Side-chain changes in an antibody Fv against a BrnT family toxin

The starting design is an antibody Fv, modelled with both chains lying against the strands and neighbouring loops of a BrnT family toxin from Sphingomonadaceae.

Target sequence: MIIVWDEPKRQANLVEHGIDFADMGAGFFLSVLVIPAMDGRFAAIGEMHGTITVIFAAVGTEGVSLIFARPASITKPSLLP

Starting design: VH: QVQLQQSGPGLVKPSGTLSLTCAVSGASINILDQWSWVRQSPGRGLEWIGGIIFDDITGYSPSLKSRVTMSVDQPKNQFSLHLTSVTAADTAVYYCARKYLRDVYWGQGTLVTVSS VL: DIQLTQSPSSLSVSVGDRVTITCRASQAILFLLAWYQQKPGKAPKLLLYAADNLQSGVPSRFSGSGSGTDFTLTISSLQPEDFATYYCQHLTINGFFGGGTKVEIK

Predicted complex (target, then binder):
């Protein structure tokens, strides 16, 4: 699995949420809950120094594009439909 | 060890309600759990009924959606299924399942027969 | 909704054969697919998680490949205990199953 991102989004996400896309390894995606999201994207809920929600999309057949990551609300992730 | 123990009646009358409970031992229900119910009619394949995360994020099989309810009772460490207006087509072995991290745990299965 | 189409629906094979089972998703699902083995009267057993990740305690003769829409389960050299029905499942909250593939003795 290949993990990619838009560099301005990585920097914004780090500033706004304290989560650096560059710290996210493929192993994160093996231990997550996955919910379909809008526009063919997905939400992953898992552990990375606390519970986080990650919005991602497919890139080809083997890649994941990280779009957004933030600390998860225990009750409701705000980015889900 | 995590174990899922199913309970509930094995015989339900047509038009009645099928009700099953899955009790979890060896672990507490937590926010990263995904719970599901799956059934298998005699001689047929596995059919996903529905799943739940956080007691409020749900997915249901479209063919069962109007008749199915699932709930998590965190204090009792239990996950329940209710299927209303049953017919003979609902006769199956019912399984509960828990997905936590990379692991999937299954209940023992409950044969529910819908017959007058 | 995602549909998973397994093929073949059944196989007649011998011990030692290489077995390949396919699962096709109606839409691209990345790596979000699991493979299960089920023997009569028992709950399914998870073999592979996230398309190609072998579960602990599962023999290395089992392997998975694919991403997107086309996935395969391979048994490199069938053993007597591998006669069973195999299912793929979508790995989201909407956990639809494929129709199954029965692997039986020739």
């Amino acid at each position: 699995m290949i993990i990619v991102w838009d560099e301005p989004k990585r920097q914004a996400n780090l500033v706004e949420h304290g989560i650096d896309f560059a710290d996210m390894g493929a192993g994160f995606f093996l231990s997550v809950l996955v919910i379909p999201a809008m526009d063919g994207r997905f939400a992953a809920i898992g552990e990375m120094h606390g519970t986080i929600t990650v919005i991602f999309a497919a890139v080809g057949t083997e890649g994941v594009s990280l779009i957004f990551a933030r600390p998860a609300s225990i009750t409701k992730p705000s980015l889900l439909p | 060890q995590v174990q899922l123990q199913q309970s509930g009646p094995g015989l339900v009358k047509p038009s009645g309600t099928l009700s099953l409970t899955c009790a979890v031992s060896g672990a507490s229900i937590n926010i990263l759990d995904q719970w599901s119910w799956v059934r298998q009619s005699p001689g047929r394949g596995l059919e996903w009924i529905g799943g739940i995360i956080f007691d409020d994020i749900t997915g249901y099989s479209p063919s069962l959606k109007s008749r199915v309810t699932m709930s998590v009772d965190q204090p009792k460490n239990q996950f329940s299924l209710h299927l209303t207006s049953v017919t003979a087509a609902d006769t199956a072995v019912y399984y509960c399942a828990r997905k936590y991290l990379r692991d999937v745990y299954w209940g023992q299965g409950t044969l529910v027969t819908v017959s007058s | 909704d995602i549909q998973l189409t397994q093929s073949p629906s059944s196989l007649s094979v011998s011990v030692g054969d290489r077995v390949t089972i396919t699962c096709r998703a109606s839409q691209a699902i990345l790596f979000l697919l699991a493979w299960y083995q089920q023997k009569p009267g028992k709950a399914p057993k998870l073999l592979l998680y996230a398309a190609d990740n072998l579960q602990s305690g599962v023999p290395s003769r089992f392997s998975g490949s694919g991403s997107g829409t086309d996935f395969t389960l391979t048994i490199s050299s069938l053993q007597p205990e591998d006669f069973a029905t195999y299912y793929c499942q979508h790995l989201t909250i909407n956990g639809f199953f494929g129709g199954g593939t029965k692997v039986e003795i020739k």

Numbering runs sequentially along each chain and follows no antibody scheme. Heavy I53 and light L32 rest on hydrophobic strand residues, while heavy K99 and light I93 hydrogen-bond to the target backbone at V32 and V34, respectively. To either side, heavy L32 meets target I45 and E47, and light Y49 meets target L30. All structures and outcomes here are computed, and none has been measured.

The first variant changes L to E at light position 32 and N to V at light position 94. The leucine rests on target V34 and F42, and the asparagine grazes target P36. This variant should bind far less avidly than the starting design, which remains the baseline, meaning the best design so far. No reliable pose emerges, but burying a carboxylate against hydrophobic side chains is probably costly.

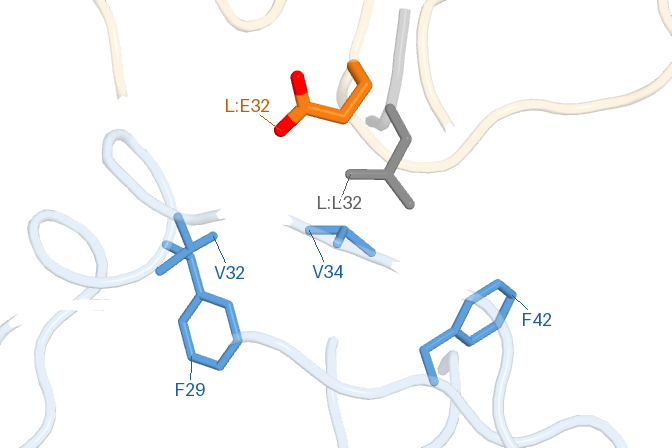
L to E at light position 32 near target F29, V32, V34 and F42, with the old side chain gray, the new one orange and target residues blue. These views use one predicted model apiece and draw its polar contacts as dashes; some don't hold up in repeat predictions, and the text doesn't count them.

Next comes L to K at heavy position 101, where the leucine touches target S31. Predicted binding rises, and this variant becomes the baseline. The lysine touches the same serine, so contacts alone do not explain the gain. A polar tip may suit this spot better.

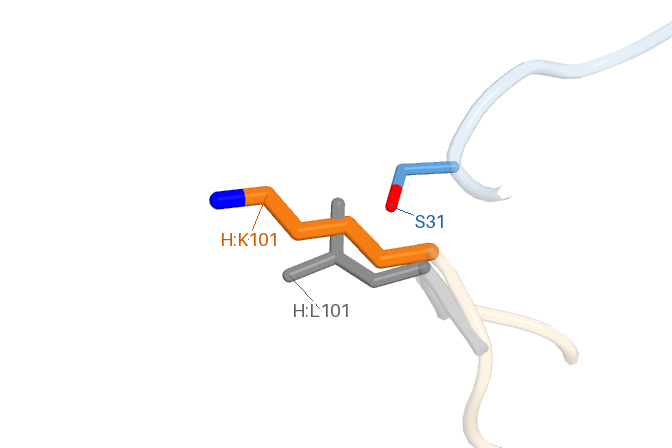
L to K at heavy position 101, beside target S31.

Another variant pairs F to P at heavy position 54 with G to S at heavy position 59. The phenylalanine brushes target T75, and the glycine has no lasting contact. The modelled grip loosens sharply. Neither new residue engages the target. Proline restricts the backbone and glycine frees it, so either change could distort the loop.

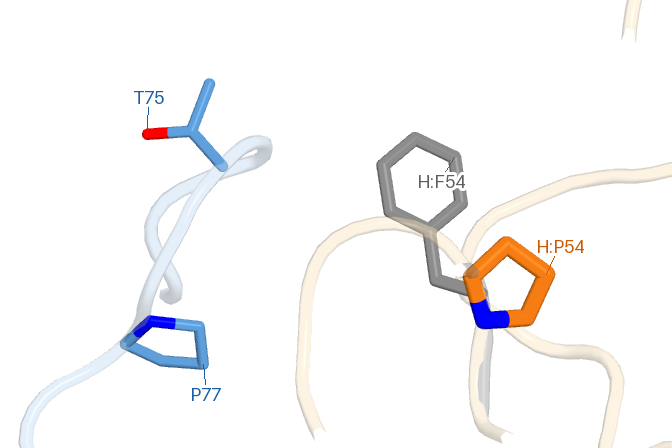
F to P at heavy position 54, near target T75 and P77.

The next changes are I to V at heavy position 31, which skims target L33 and T51, and I to L at heavy position 53, which sits on target L33 and I35. The expected hold is far looser. There is no dependable pose to inspect. Position 53 may need isoleucine's particular shape, but the two effects cannot be separated.

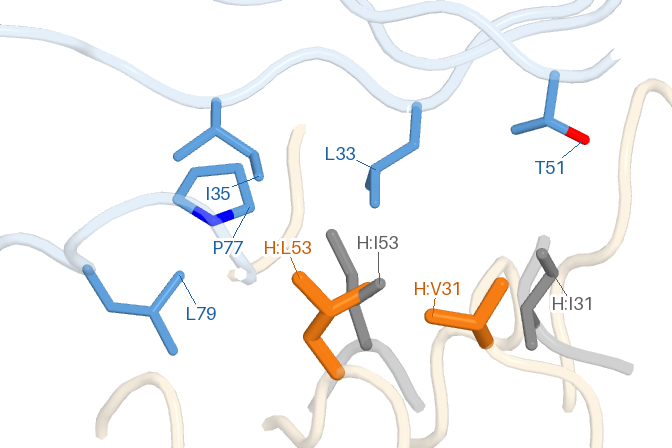
I to L at heavy position 53 and I to V at heavy position 31, near target L33, I35 and T51.

I to M at heavy position 57 replaces a side chain lying against target I35 and L79. The change is predicted to reduce affinity. Methionine keeps target I35 and trades L79 for K76, while light I93 loses its contact with target I35. New salt bridges join heavy D56 to target K76 and heavy K101 to target E47, but apparently do not repay the altered packing.

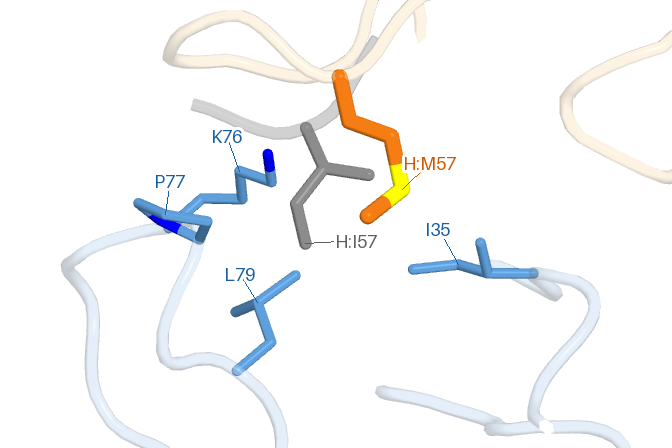
I to M at heavy position 57, near target I35, K76 and L79.

F to L at heavy position 54 comes with I to L at light position 93. The phenylalanine brushes target T75, while the isoleucine touches target I35 and bonds backbone to backbone with V34. Together they make for an essentially unchanged binder in the model, and the baseline stays. Heavy L54 reaches target P77. Light L93 loses target I35 but keeps the hydrogen bond, which uses no side-chain atoms.

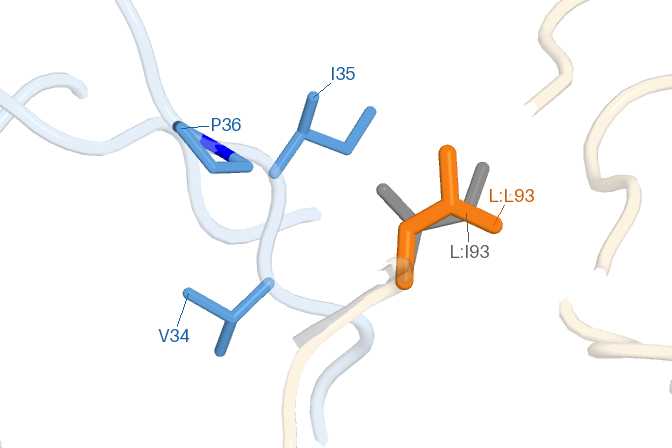
I to L at light position 93, beside target V34, I35 and P36.

I to Y at heavy position 31 enlarges a residue that skims target L33 and T51. This variant should bind about as the baseline does, and is not kept. Tyrosine only grazes target L33, suggesting a peripheral position with room to spare. Added contacts from light L30 and T92 to target F42 bring no evident benefit.

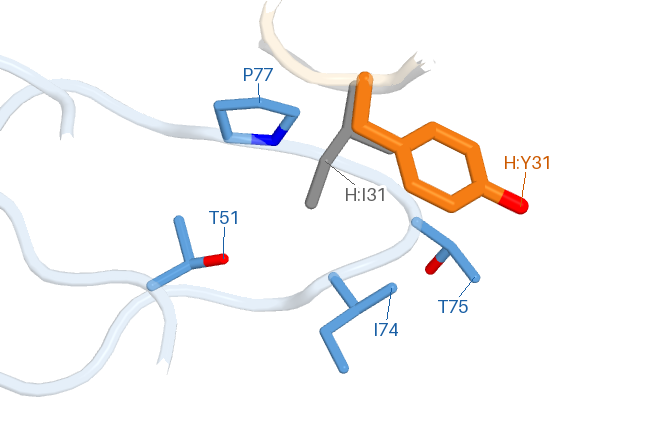
I to Y at heavy position 31, near target T51, I74, T75 and P77.

F to I at light position 31 removes a ring resting on target M1 and F29. Computed binding drops. Isoleucine keeps only target M1, and heavy I57 leaves target I35, although heavy D56 gains a salt bridge to target K76. The ring probably supplies the reach and aromatic surface needed to engage target F29.

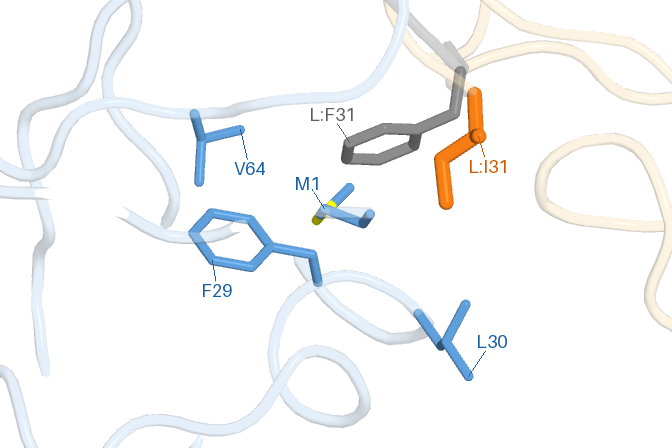
F to I at light position 31, near target M1, F29, L30 and V64.

The following variant combines I to M at heavy position 31 with F to K at heavy position 54. The isoleucine lightly touches target L33 and T51, and the phenylalanine target T75. The predicted grip loosens greatly. Methionine settles on target T51 and lysine on target K76, but heavy I57 loses target I35 and heavy K99 loses its bond to target V32. Contacts at the edge seem a poor exchange for central ones.

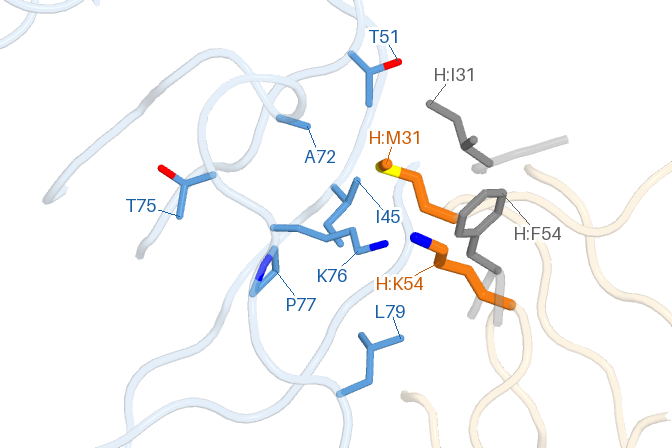
I to M at heavy position 31 and F to K at heavy position 54, near target T51, T75 and K76.

Now F to H at heavy position 54, at the fringe of target T75, joins L to R at light position 32, on target V34 and F42. The modelled hold is much looser. Histidine hydrogen-bonds to the backbone of target T75, but arginine merely brushes target L30 and V34. Heavy I57, K99 and K101 lose their contacts with target I35, V32 and S31. A charge on the hydrophobic patch is a likely cause, though histidine may contribute.

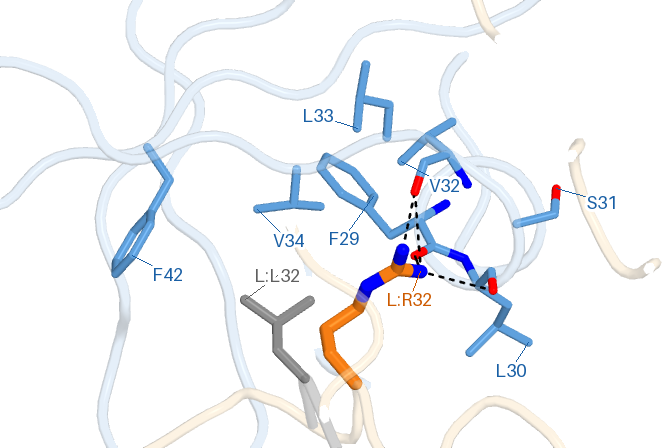
L to R at light position 32, near target L30, V34 and F42.

L to R at heavy position 32 is paired with L to I at light position 30. The heavy leucine lies against target I45 and E47, and the light one against target F56 and A58. The pair is predicted to reduce affinity severely, and gives no trustworthy pose. Arginine could in principle pair with target E47, but may fit poorly against I45. The branching of light I30 could also be responsible.

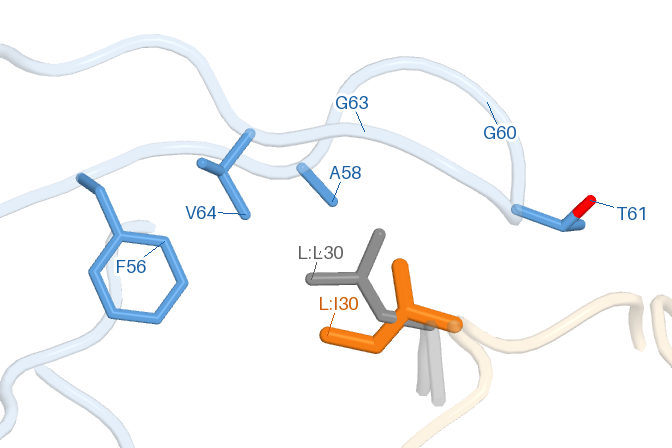
L to I at light position 30, near target F56, A58 and V64.

Q to F at heavy position 34 replaces a residue just within reach of target L33. It makes for a far worse binder in the model. The ring does settle on target L33, but heavy I57 parts from target I35 and heavy K99 from target V32. The extra bulk probably props the surfaces apart.

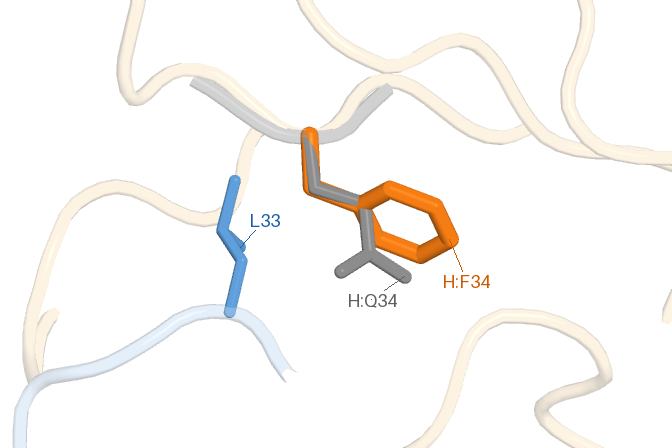
Q to F at heavy position 34, beside target L33.

D to K at heavy position 55 accompanies L to A at light position 30. The aspartate has no persistent target contact, and the leucine touches target F56 and A58. This variant should bind more avidly than the baseline, and replaces it. Lysine also stays clear of the target, and alanine keeps only target A58. Light F31 now reaches target F56 and V64, however, and light T92 reaches target F42. The smaller residue may let its neighbours settle closer, though the charge reversal could matter too.

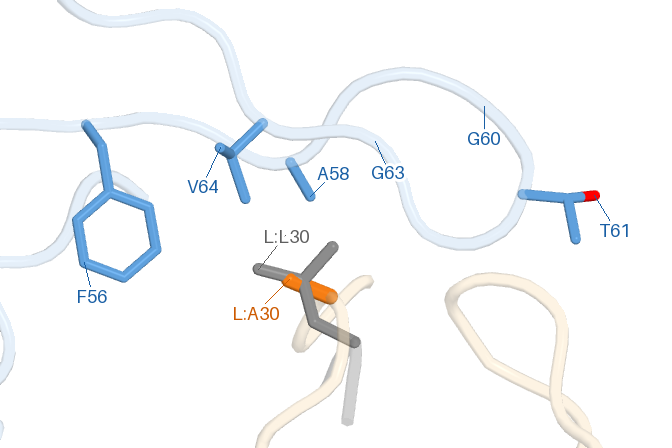
L to A at light position 30, near target F56, A58 and V64.

On this baseline, I to G at heavy position 31 joins F to L at heavy position 54. The isoleucine skims target L33, I74 and T75, while the phenylalanine now rests on target L33 and P77. Predicted binding stays about level, and neither change is kept. Glycine makes no lasting contact and leucine only grazes target I45 and P77, so neither original side chain appears essential.

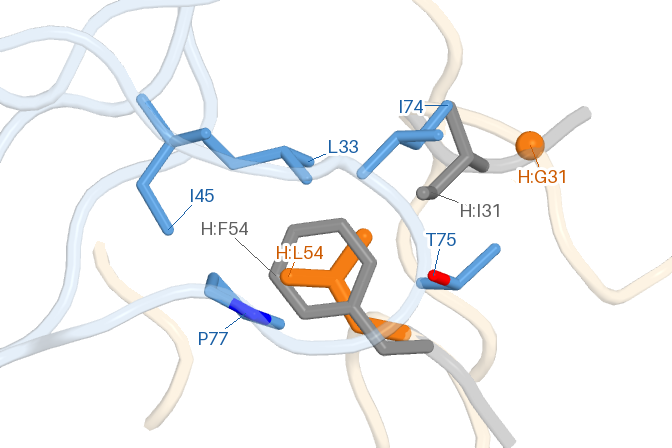
F to L at heavy position 54 and I to G at heavy position 31, near target L33, I45, I74 and P77.

I to V at heavy position 53 and L to A at light position 32 shorten two side chains, the first on target L33 and I35, the second on target V34 and F42. The computed grip loosens drastically. Without a reliable pose the reason is uncertain, but both changes remove hydrophobic surface from the centre of the interface.

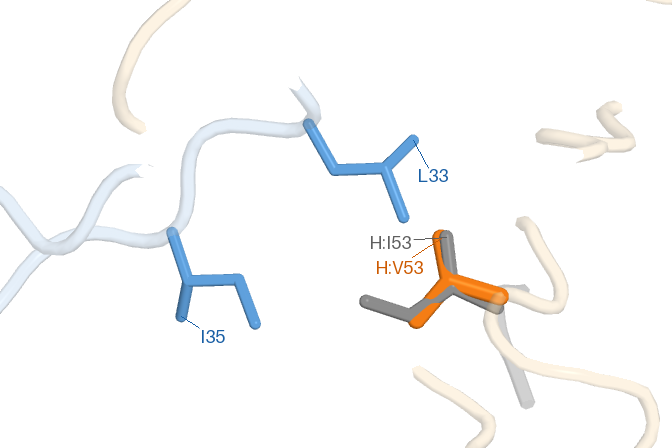
I to V at heavy position 53, laid onto the earlier design's pose beside target L33 and I35.

The best design overall carries L to K at heavy position 101, D to K at heavy position 55 and L to A at light position 30. It is predicted to bind far better than the start, with a confidently modelled interface.

Final design: VH: QVQLQQSGPGLVKPSGTLSLTCAVSGASINILDQWSWVRQSPGRGLEWIGGIIFKDITGYSPSLKSRVTMSVDQPKNQFSLHLTSVTAADTAVYYCARKYKRDVYWGQGTLVTVSS VL: DIQLTQSPSSLSVSVGDRVTITCRASQAIAFLLAWYQQKPGKAPKLLLYAADNLQSGVPSRFSGSGSGTDFTLTISSLQPEDFATYYCQHLTINGFFGGGTKVEIK

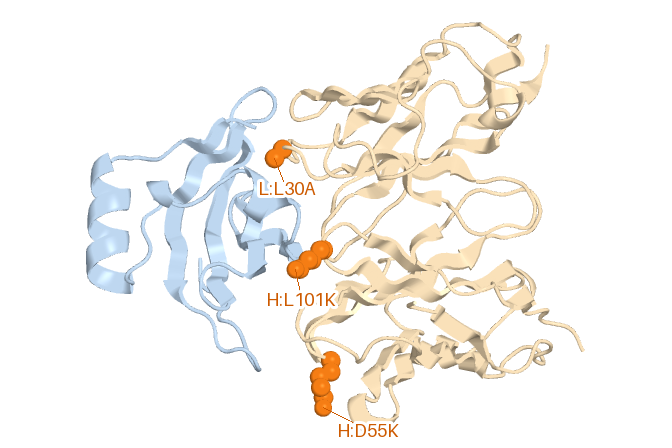
The final complex, with the target pale blue, the binder pale orange and side chains that differ from the start as orange spheres.

The predictions favor closely fitted hydrophobic side chains over this target's strands: isoleucine at heavy 53 on target L33 and I35, leucine at light 32 on target V34 and F42, and leucine at heavy 32 on target I45. The evidence for each comes only from paired changes. Single changes favor phenylalanine over isoleucine at light 31, isoleucine over methionine at heavy 57, and lysine over leucine at heavy 101. Alanine at light 30 and lysine at heavy 55 are favored together.

The favored designs also keep the hydrogen bonds from heavy K99 and light I93 to the target backbone. Heavy 31 can vary widely in size, and heavy 54 accepts leucine, though variants with proline, lysine or histidine there fare badly alongside other changes. The predictions argue against charge at position 32 of either chain, a bulky ring at heavy 34, and new peripheral contacts or salt bridges gained at the expense of the central fit.